# Shaping a nanobody against SoxS

A lone tryptophan stands out in this site on SoxS, a protein from Paracoccus. It lies in a helical stretch with neighboring aspartates and nonpolar side chains, and the site extends to the C-terminal tail. All structures here are predictions, and every binding outcome is computed from them rather than measured.

Target sequence: MLALAVSAVPVGSAARAPADGIAPRGLALVMVDRAGCSFCDAWRREILPGYGAHAIGRALPLAVVPIDGPWPDGLVLDRAPQITPSFLILRDRVEIARLEGYPGARHFWAALDDLILAARPRGTG

Starting nanobody: QVQLVESGGGLVRTGGSLRLSCAASGSISGILIVKWYRQAPGLQREWIATITLSGRTYYASSVEGRFTGSRENEETVYLYLNNLEPEDTAVYYCEVRLLVSGESYWGQGTQVTVSS

Folding the sequences together gives this model.
Amino acid sequence: MLALAVSAVPVGSAARAPADGIAPRGLALVMVDRAGCSFCDAWRREILPGYGAHAIGRALPLAVVPIDGPWPDGLVLDRAPQITPSFLILRDRVEIARLEGYPGARHFWAALDDLILAARPRGTG
Amino acid sequence: QVQLVESGGGLVRTGGSLRLSCAASGSISGILIVKWYRQAPGLQREWIATITLSGRTYYASSVEGRFTGSRENEETVYLYLNNLEPEDTAVYYCEVRLLVSGESYWGQGTQVTVSS
């Protein structure tokens, strides 16, 4: 009854989205959530609908990851997240900044701006 | 390859205004942060303004209220210089941090000269 069929589809496009939703290069935001997290629900209600329209949201493609996993491959984090929600700013899948907790709709974007501003540029010379 | 071009400098009288621009071209994906600096002859380079990804702005006290930064788009940032004084005479530089690489690049500078 169970059959595994693997269909190879020729690639005709210029680019393909990564399987885990986090590009191997560039900037990204990972929102770490958990079921029953009221601040996570507030963020989803207050920020998520407008995320793609905000300048920061356009620069930081979003991925949502449960705190208990499964976690995407190849991430380099300073430490395992222990608070939900947590927001990880990644460059080339390496954590460069983190916001632990949701500060509310009024302060969320400014908090991300400040983290991006404080993050060190790569290749300081 | 990224190319940064500052422009808009010139000679103005005290009380005059100028608009500087910092434009990035080439194969870039966007500007993450722009910082403006200036350097008068014989002095160290001075930070004067920062424009963030979301368009928030920060200024040194020496220029706050007179200078205004704005982001035109992902490739161009302006700095409006108003109520210029002779002490504002300097070469003005932009430093750009790019989205993709996180690397910083400097322009060649644009001269601002304010006559009394």

Numbering runs sequentially along each chain, not by an antibody scheme. Every swap is in the binder and is judged against the parent sequence, the best design so far.

## The helical face and the tail

What does Ile33→Val/Ser54→Leu do? The variant is expected to be a stronger binder. In CDR2, Ser54 hydrogen-bonds to target Asp113, whereas leucine packs against it, keeps target Ile56 and reaches Trp109. In CDR1, Val33 retains target Leu117 but loses Ile116. Covering more nonpolar surface may help, though neither swap is tested alone. Both carry forward.

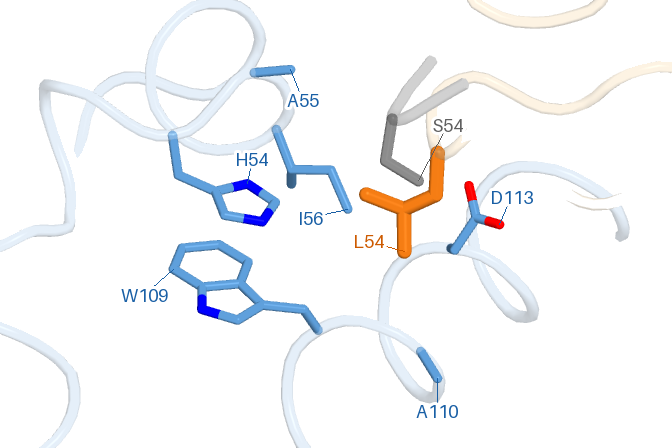
Ser54→Leu is shown with the old side chain gray, the new one orange, and target residues including Ile56, Trp109 and Asp113 blue. The close-ups each come from a single predicted structure, whose polar contacts are dashed; the discussion ignores those that don't recur across predictions.

How does Arg56→Gln fare? It is predicted to destabilize the complex greatly. This CDR2 arginine forms salt bridges with target Asp113 and Asp114 and hydrogen-bonds to the Ala110 backbone. Neutral glutamine cannot form salt bridges, which may explain why no reliable pose emerges.

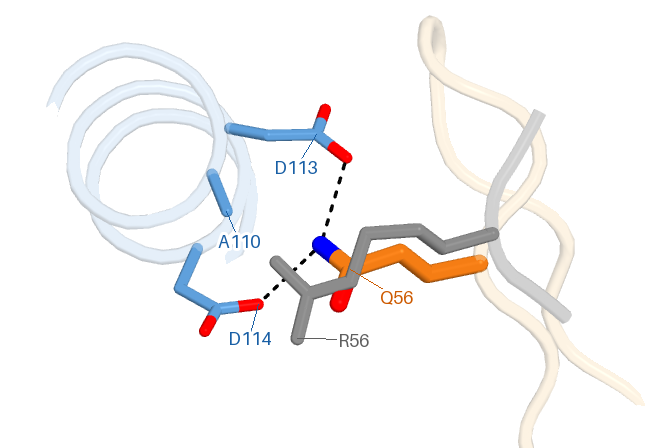
Arg56→Gln is shown with target Ala110, Asp113 and Asp114.

What about Glu103→Phe in CDR3? Predicted binding is essentially unchanged, and the parent sequence stays. Glutamate has no steady partner here, while phenylalanine rests against target Arg122, and binder Ser104 gains backbone hydrogen bonds to the tail. Losses elsewhere, including binder Leu99's contacts with target Ile96 and Ile116, may offset this.

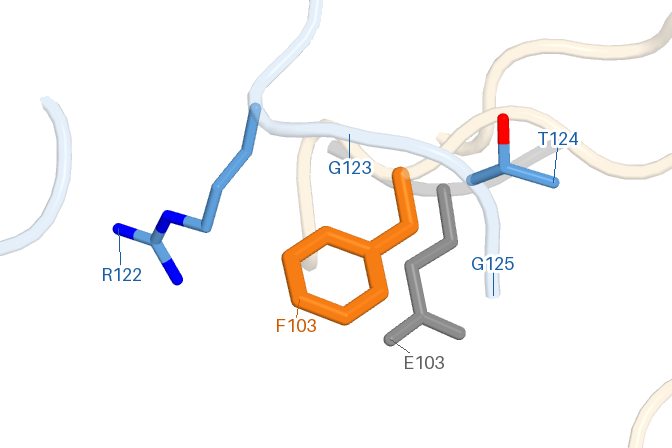
Glu103→Phe appears beside target residues Arg122 through Gly125.

What follows from Leu53→Gly/Leu54→Phe? This is a far poorer predicted binder, with no dependable placement. Both CDR2 leucines touch target Ile56 in the parent sequence. Glycine removes a side chain and loosens the backbone, while phenylalanine adds bulk, so either could spoil the fit.

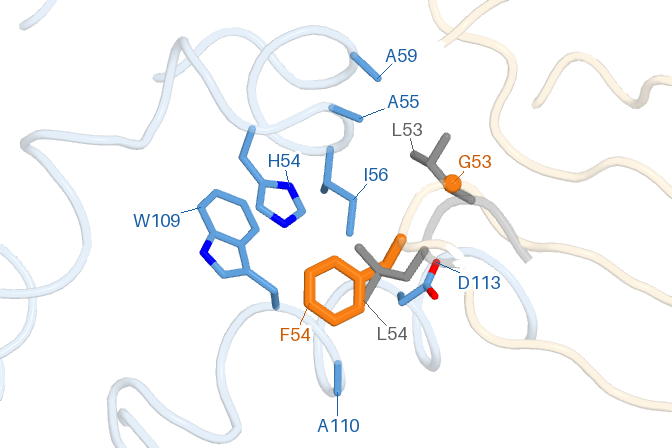
Leu53→Gly/Leu54→Phe is shown with target Ile56, Trp109 and Asp113.

How does Thr52→Pro/Val100→Ser compare? The pair is computed to be highly unfavorable, leaving the pose uncertain. Thr52 in CDR2 hydrogen-bonds to target Asp113, and Val100 in CDR3 touches target Leu27. Proline lacks the hydroxyl and serine offers less nonpolar surface, but their effects cannot be separated.

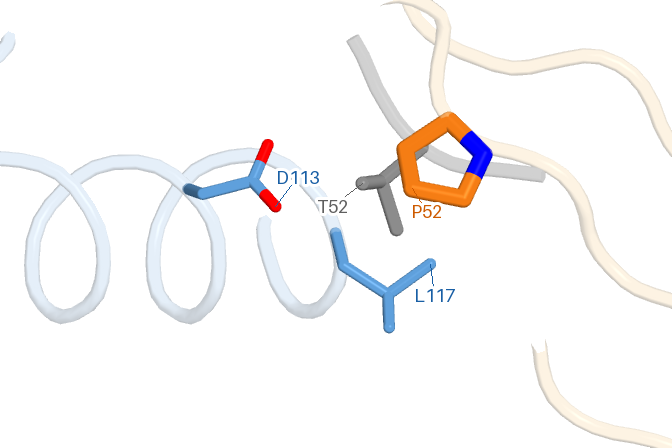
Thr52→Pro is laid onto the parent's pose beside target Asp113 and Leu117.

What happens with Gly102→Asp? It is computed to be about neutral and is not kept. The CDR3 glycine only grazes the target, whereas aspartate contacts target Pro121 and forms a salt bridge with Arg91. Binder Arg97 meanwhile loses its hydrogen bond to target Ala119, perhaps cancelling the gain.

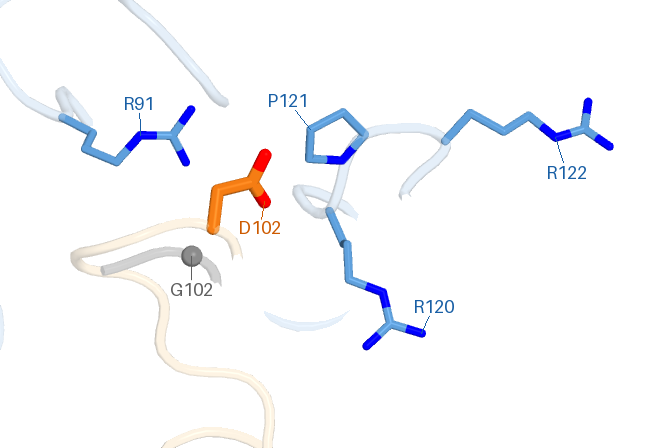
Gly102→Asp appears with target Arg91, Pro121 and Arg122.

## Along the aspartate-bearing helix

Where does Leu32→Ile/Leu54→Ser lead? The variant is expected to be a weaker binder and cannot be placed with confidence. Leu32 in CDR1 touches target Ile116 in the parent sequence, and Leu54 lies against target Ile56 and Trp109. Serine probably covers that patch less well, though isoleucine's different branching may also matter.

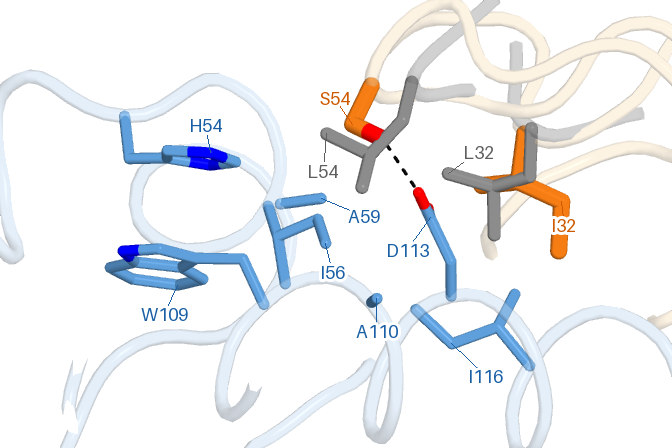
Leu32→Ile/Leu54→Ser is shown with target Ile56, Trp109 and Ile116.

What does Arg56→His/Val100→Ile bring? A much weaker binder is expected, with no trustworthy pose. Histidine is shorter than arginine and mostly uncharged, so it probably cannot bridge the target's aspartates. This echoes the glutamine result, although enlarging Val100 beside target Leu27 could contribute.

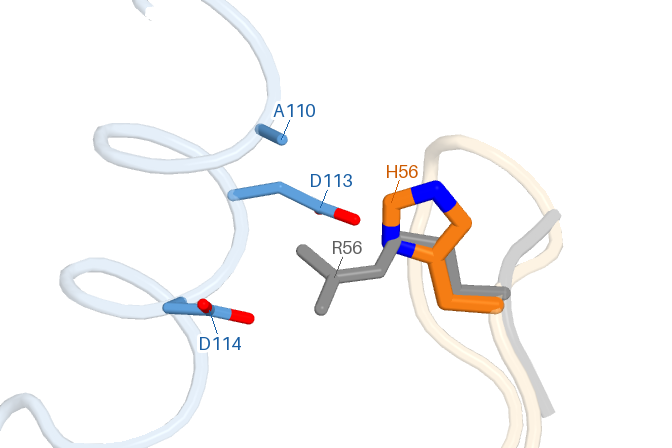
Arg56→His appears with target Ala110, Asp113 and Asp114.

How does Arg97→Ile in CDR3 fare? It is predicted to destabilize the complex. Arginine hydrogen-bonds to the backbone of target Ile116, Leu117 and Ala119, around the helix's end, where carbonyl oxygens tend to be exposed. Isoleucine touches target Arg120 instead, and its inability to donate those bonds likely explains the loss.

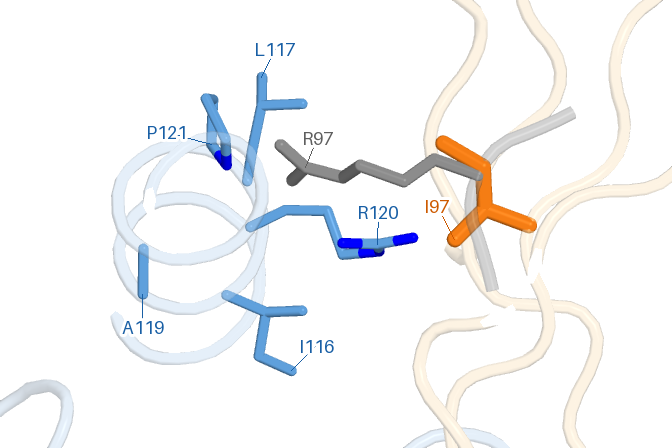
Arg97→Ile is shown with target Ile116, Leu117, Ala119 and Arg120.

What about Arg56→Glu/Leu99→Val? The result is a far poorer predicted binder whose pose is unresolved. Glutamate would put negative charge beside target Asp113 and Asp114, inviting repulsion. Valine also shortens a CDR3 side chain that reaches target Leu27, Ile96 and Ile116, so both swaps are suspects.

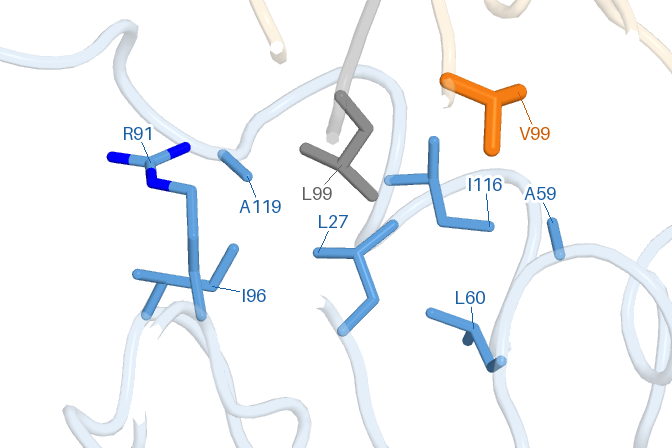
Leu99→Val is laid onto the parent's pose among target Leu27, Ile96 and Ile116.

What comes of Val33→Ala/Leu53→Met? Together they are computed to be favorable, and both enter the parent sequence. Ala33 mostly withdraws from target Leu117, which binder Thr50 now touches. Met53 preserves leucine's contact with target Ile56 and adds a backbone hydrogen bond to target Asp113. CDR2 may settle more snugly, but neither swap can take sole credit.

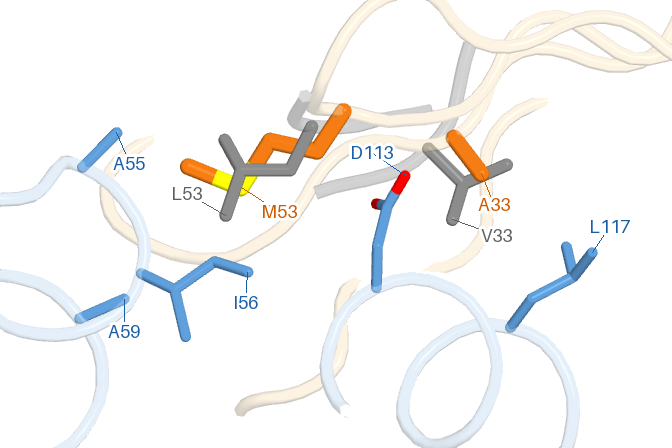
Val33→Ala/Leu53→Met appears with target Ile56, Asp113 and Leu117.

How does Arg56→Ser/Tyr58→Asp compare? It is predicted to destabilize the complex severely, and no convincing pose is found. Serine cannot reproduce Arg56's salt bridges. Nearby, Tyr58 hydrogen-bonds to target Asp114, which an aspartate in its place would probably repel.

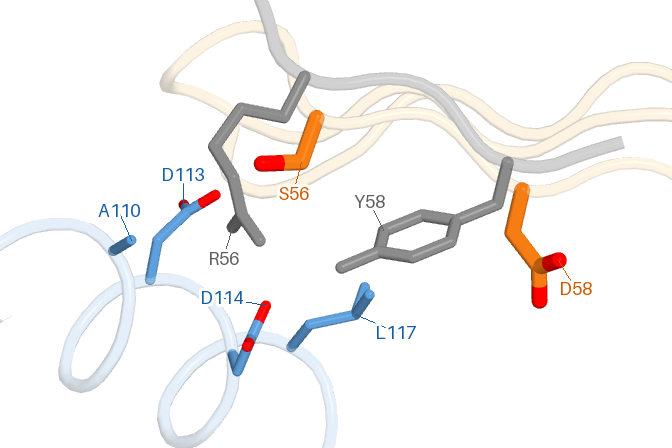
Arg56→Ser/Tyr58→Asp is shown with target Ala110, Asp113, Asp114 and Leu117.

## The CDR1 rim and the CDR2 contact patch

What does Ile31→Pro do? It gives a better predicted binder and is kept. Neither residue steadily touches the target, though binder Met53 gains contact with target Ile116. Proline may stiffen CDR1 in a useful shape, but the contacts alone do not explain the result.

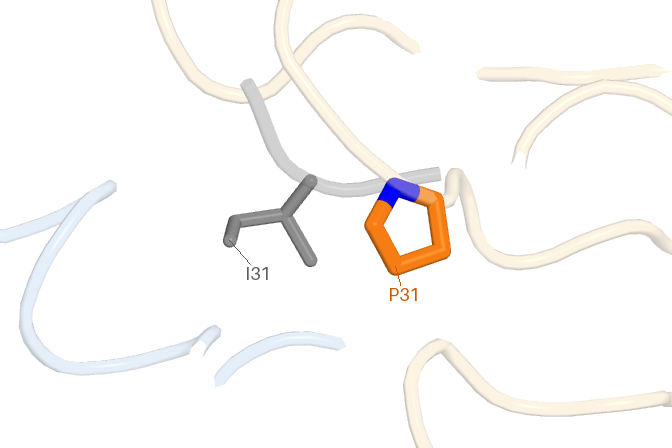
Ile31→Pro is shown with the old binder laid onto the new pose and no target residue near enough to draw.

What happens with Thr52→Arg? The swap is computed to be strongly unfavorable, and the binder's placement becomes uncertain. Threonine both nestles against target Asp113 and hydrogen-bonds to it. Arginine offers a complementary charge but is probably too large for this spot.

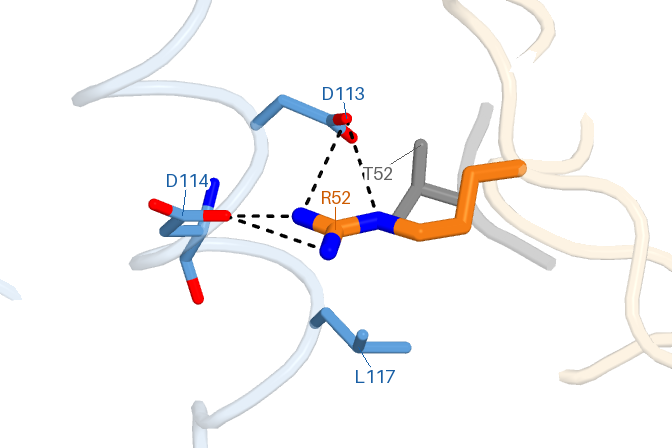
Thr52→Arg appears beside target Asp113, Asp114 and Leu117.

And Thr52→Ile? A far weaker binder is expected, again without a reliable pose. Isoleucine branches like threonine but is larger and has no hydroxyl for target Asp113. Alongside proline and arginine, it suggests that this position needs a small hydrogen-bond donor.

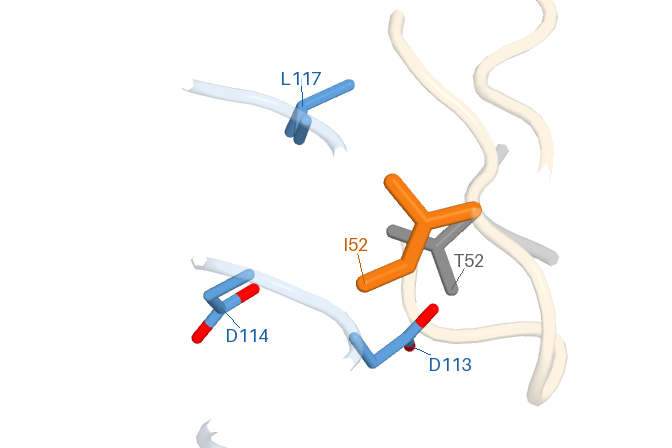
Thr52→Ile is laid onto the parent's pose near target Asp113, Asp114 and Leu117.

## The tail and the tryptophan patch

What follows from Leu32→Gln/Glu103→Phe? The pair is predicted to stabilize the complex and carries forward. Binder position 32 has no steady contact before or after this swap. Glu103 by now touches target Arg122, and phenylalanine extends that contact to Gly123. Since Glu103→Phe alone is neutral in an earlier parent sequence, the gain may reflect Gln32, the combination or the changed background.

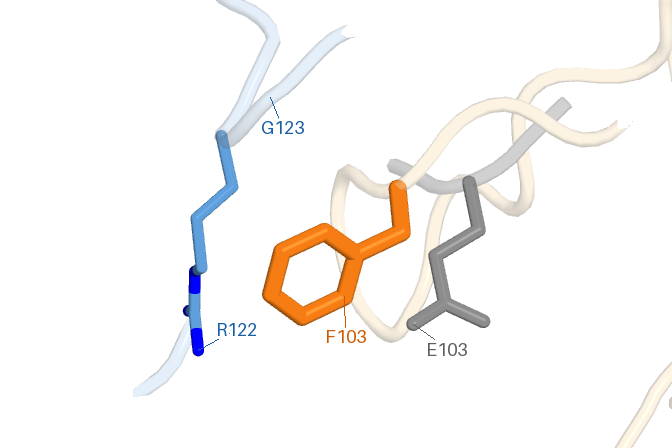
Glu103→Phe is shown with target Arg122 and Gly123.

How does Leu54→Thr/Phe103→Glu fare? It is a much poorer predicted binder. Threonine hydrogen-bonds to target Asp113 but loses leucine's contacts with target His54 and Trp109. Glutamate gains a salt bridge to target Arg122 while losing Gly123, and binder Arg56 loses its hydrogen bond to target Ala110. The new polar contacts apparently do not repay these losses.

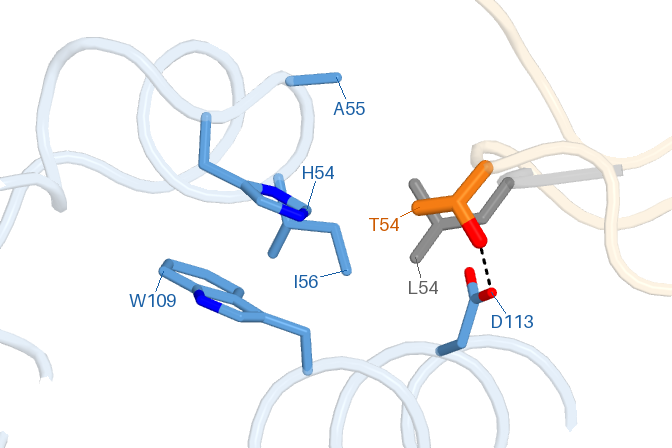
Leu54→Thr appears with target His54, Ile56, Trp109 and Asp113.

## What SoxS wants from a binder

The best design carries Ile31→Pro/Leu32→Gln/Ile33→Ala/Leu53→Met/Ser54→Leu/Glu103→Phe. It is a far better predicted binder than the start, with a confidently modelled interface.

Final nanobody: QVQLVESGGGLVRTGGSLRLSCAASGSISGPQAVKWYRQAPGLQREWIATITMLGRTYYASSVEGRFTGSRENEETVYLYLNNLEPEDTAVYYCEVRLLVSGFSYWGQGTQVTVSS

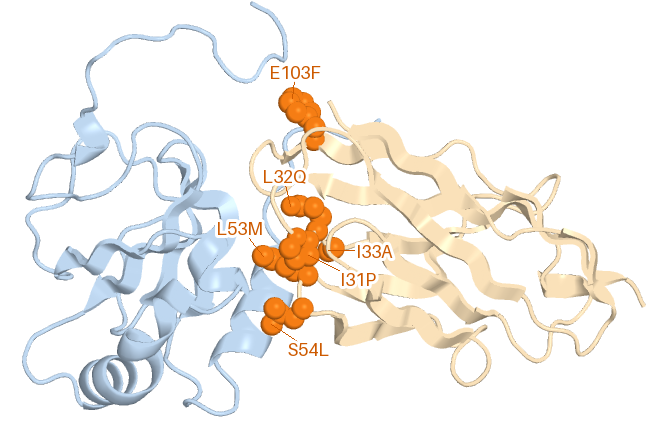
The final complex shows the target pale blue, the binder pale orange, and side chains that differ from the start as orange spheres.

The predictions favor a binder whose CDR2 meets target Asp113 and Asp114 with a small hydroxyl side chain, Thr52, and a long positive one, Arg56. They also favor binder Arg97 donating hydrogen bonds at the helix's end. Single swaps support all three.

Combined swaps suggest, less firmly, binder Met53 and Leu54 for the nonpolar patch around target Ile56 and Trp109, and binder Tyr58 as a donor to target Asp114. In the modelled complex, binder Leu99 and Val100 cover target Leu27, while binder Phe103 lies along the tail. Binder Pro31 is favored without any steady contact.

The predictions argue against removing the charge at binder position 56, enlarging 52 or making 97 nonpolar. Variants with a small polar or aromatic residue at binder position 54 also fare poorly, and an added salt bridge does not by itself ensure stronger predicted binding.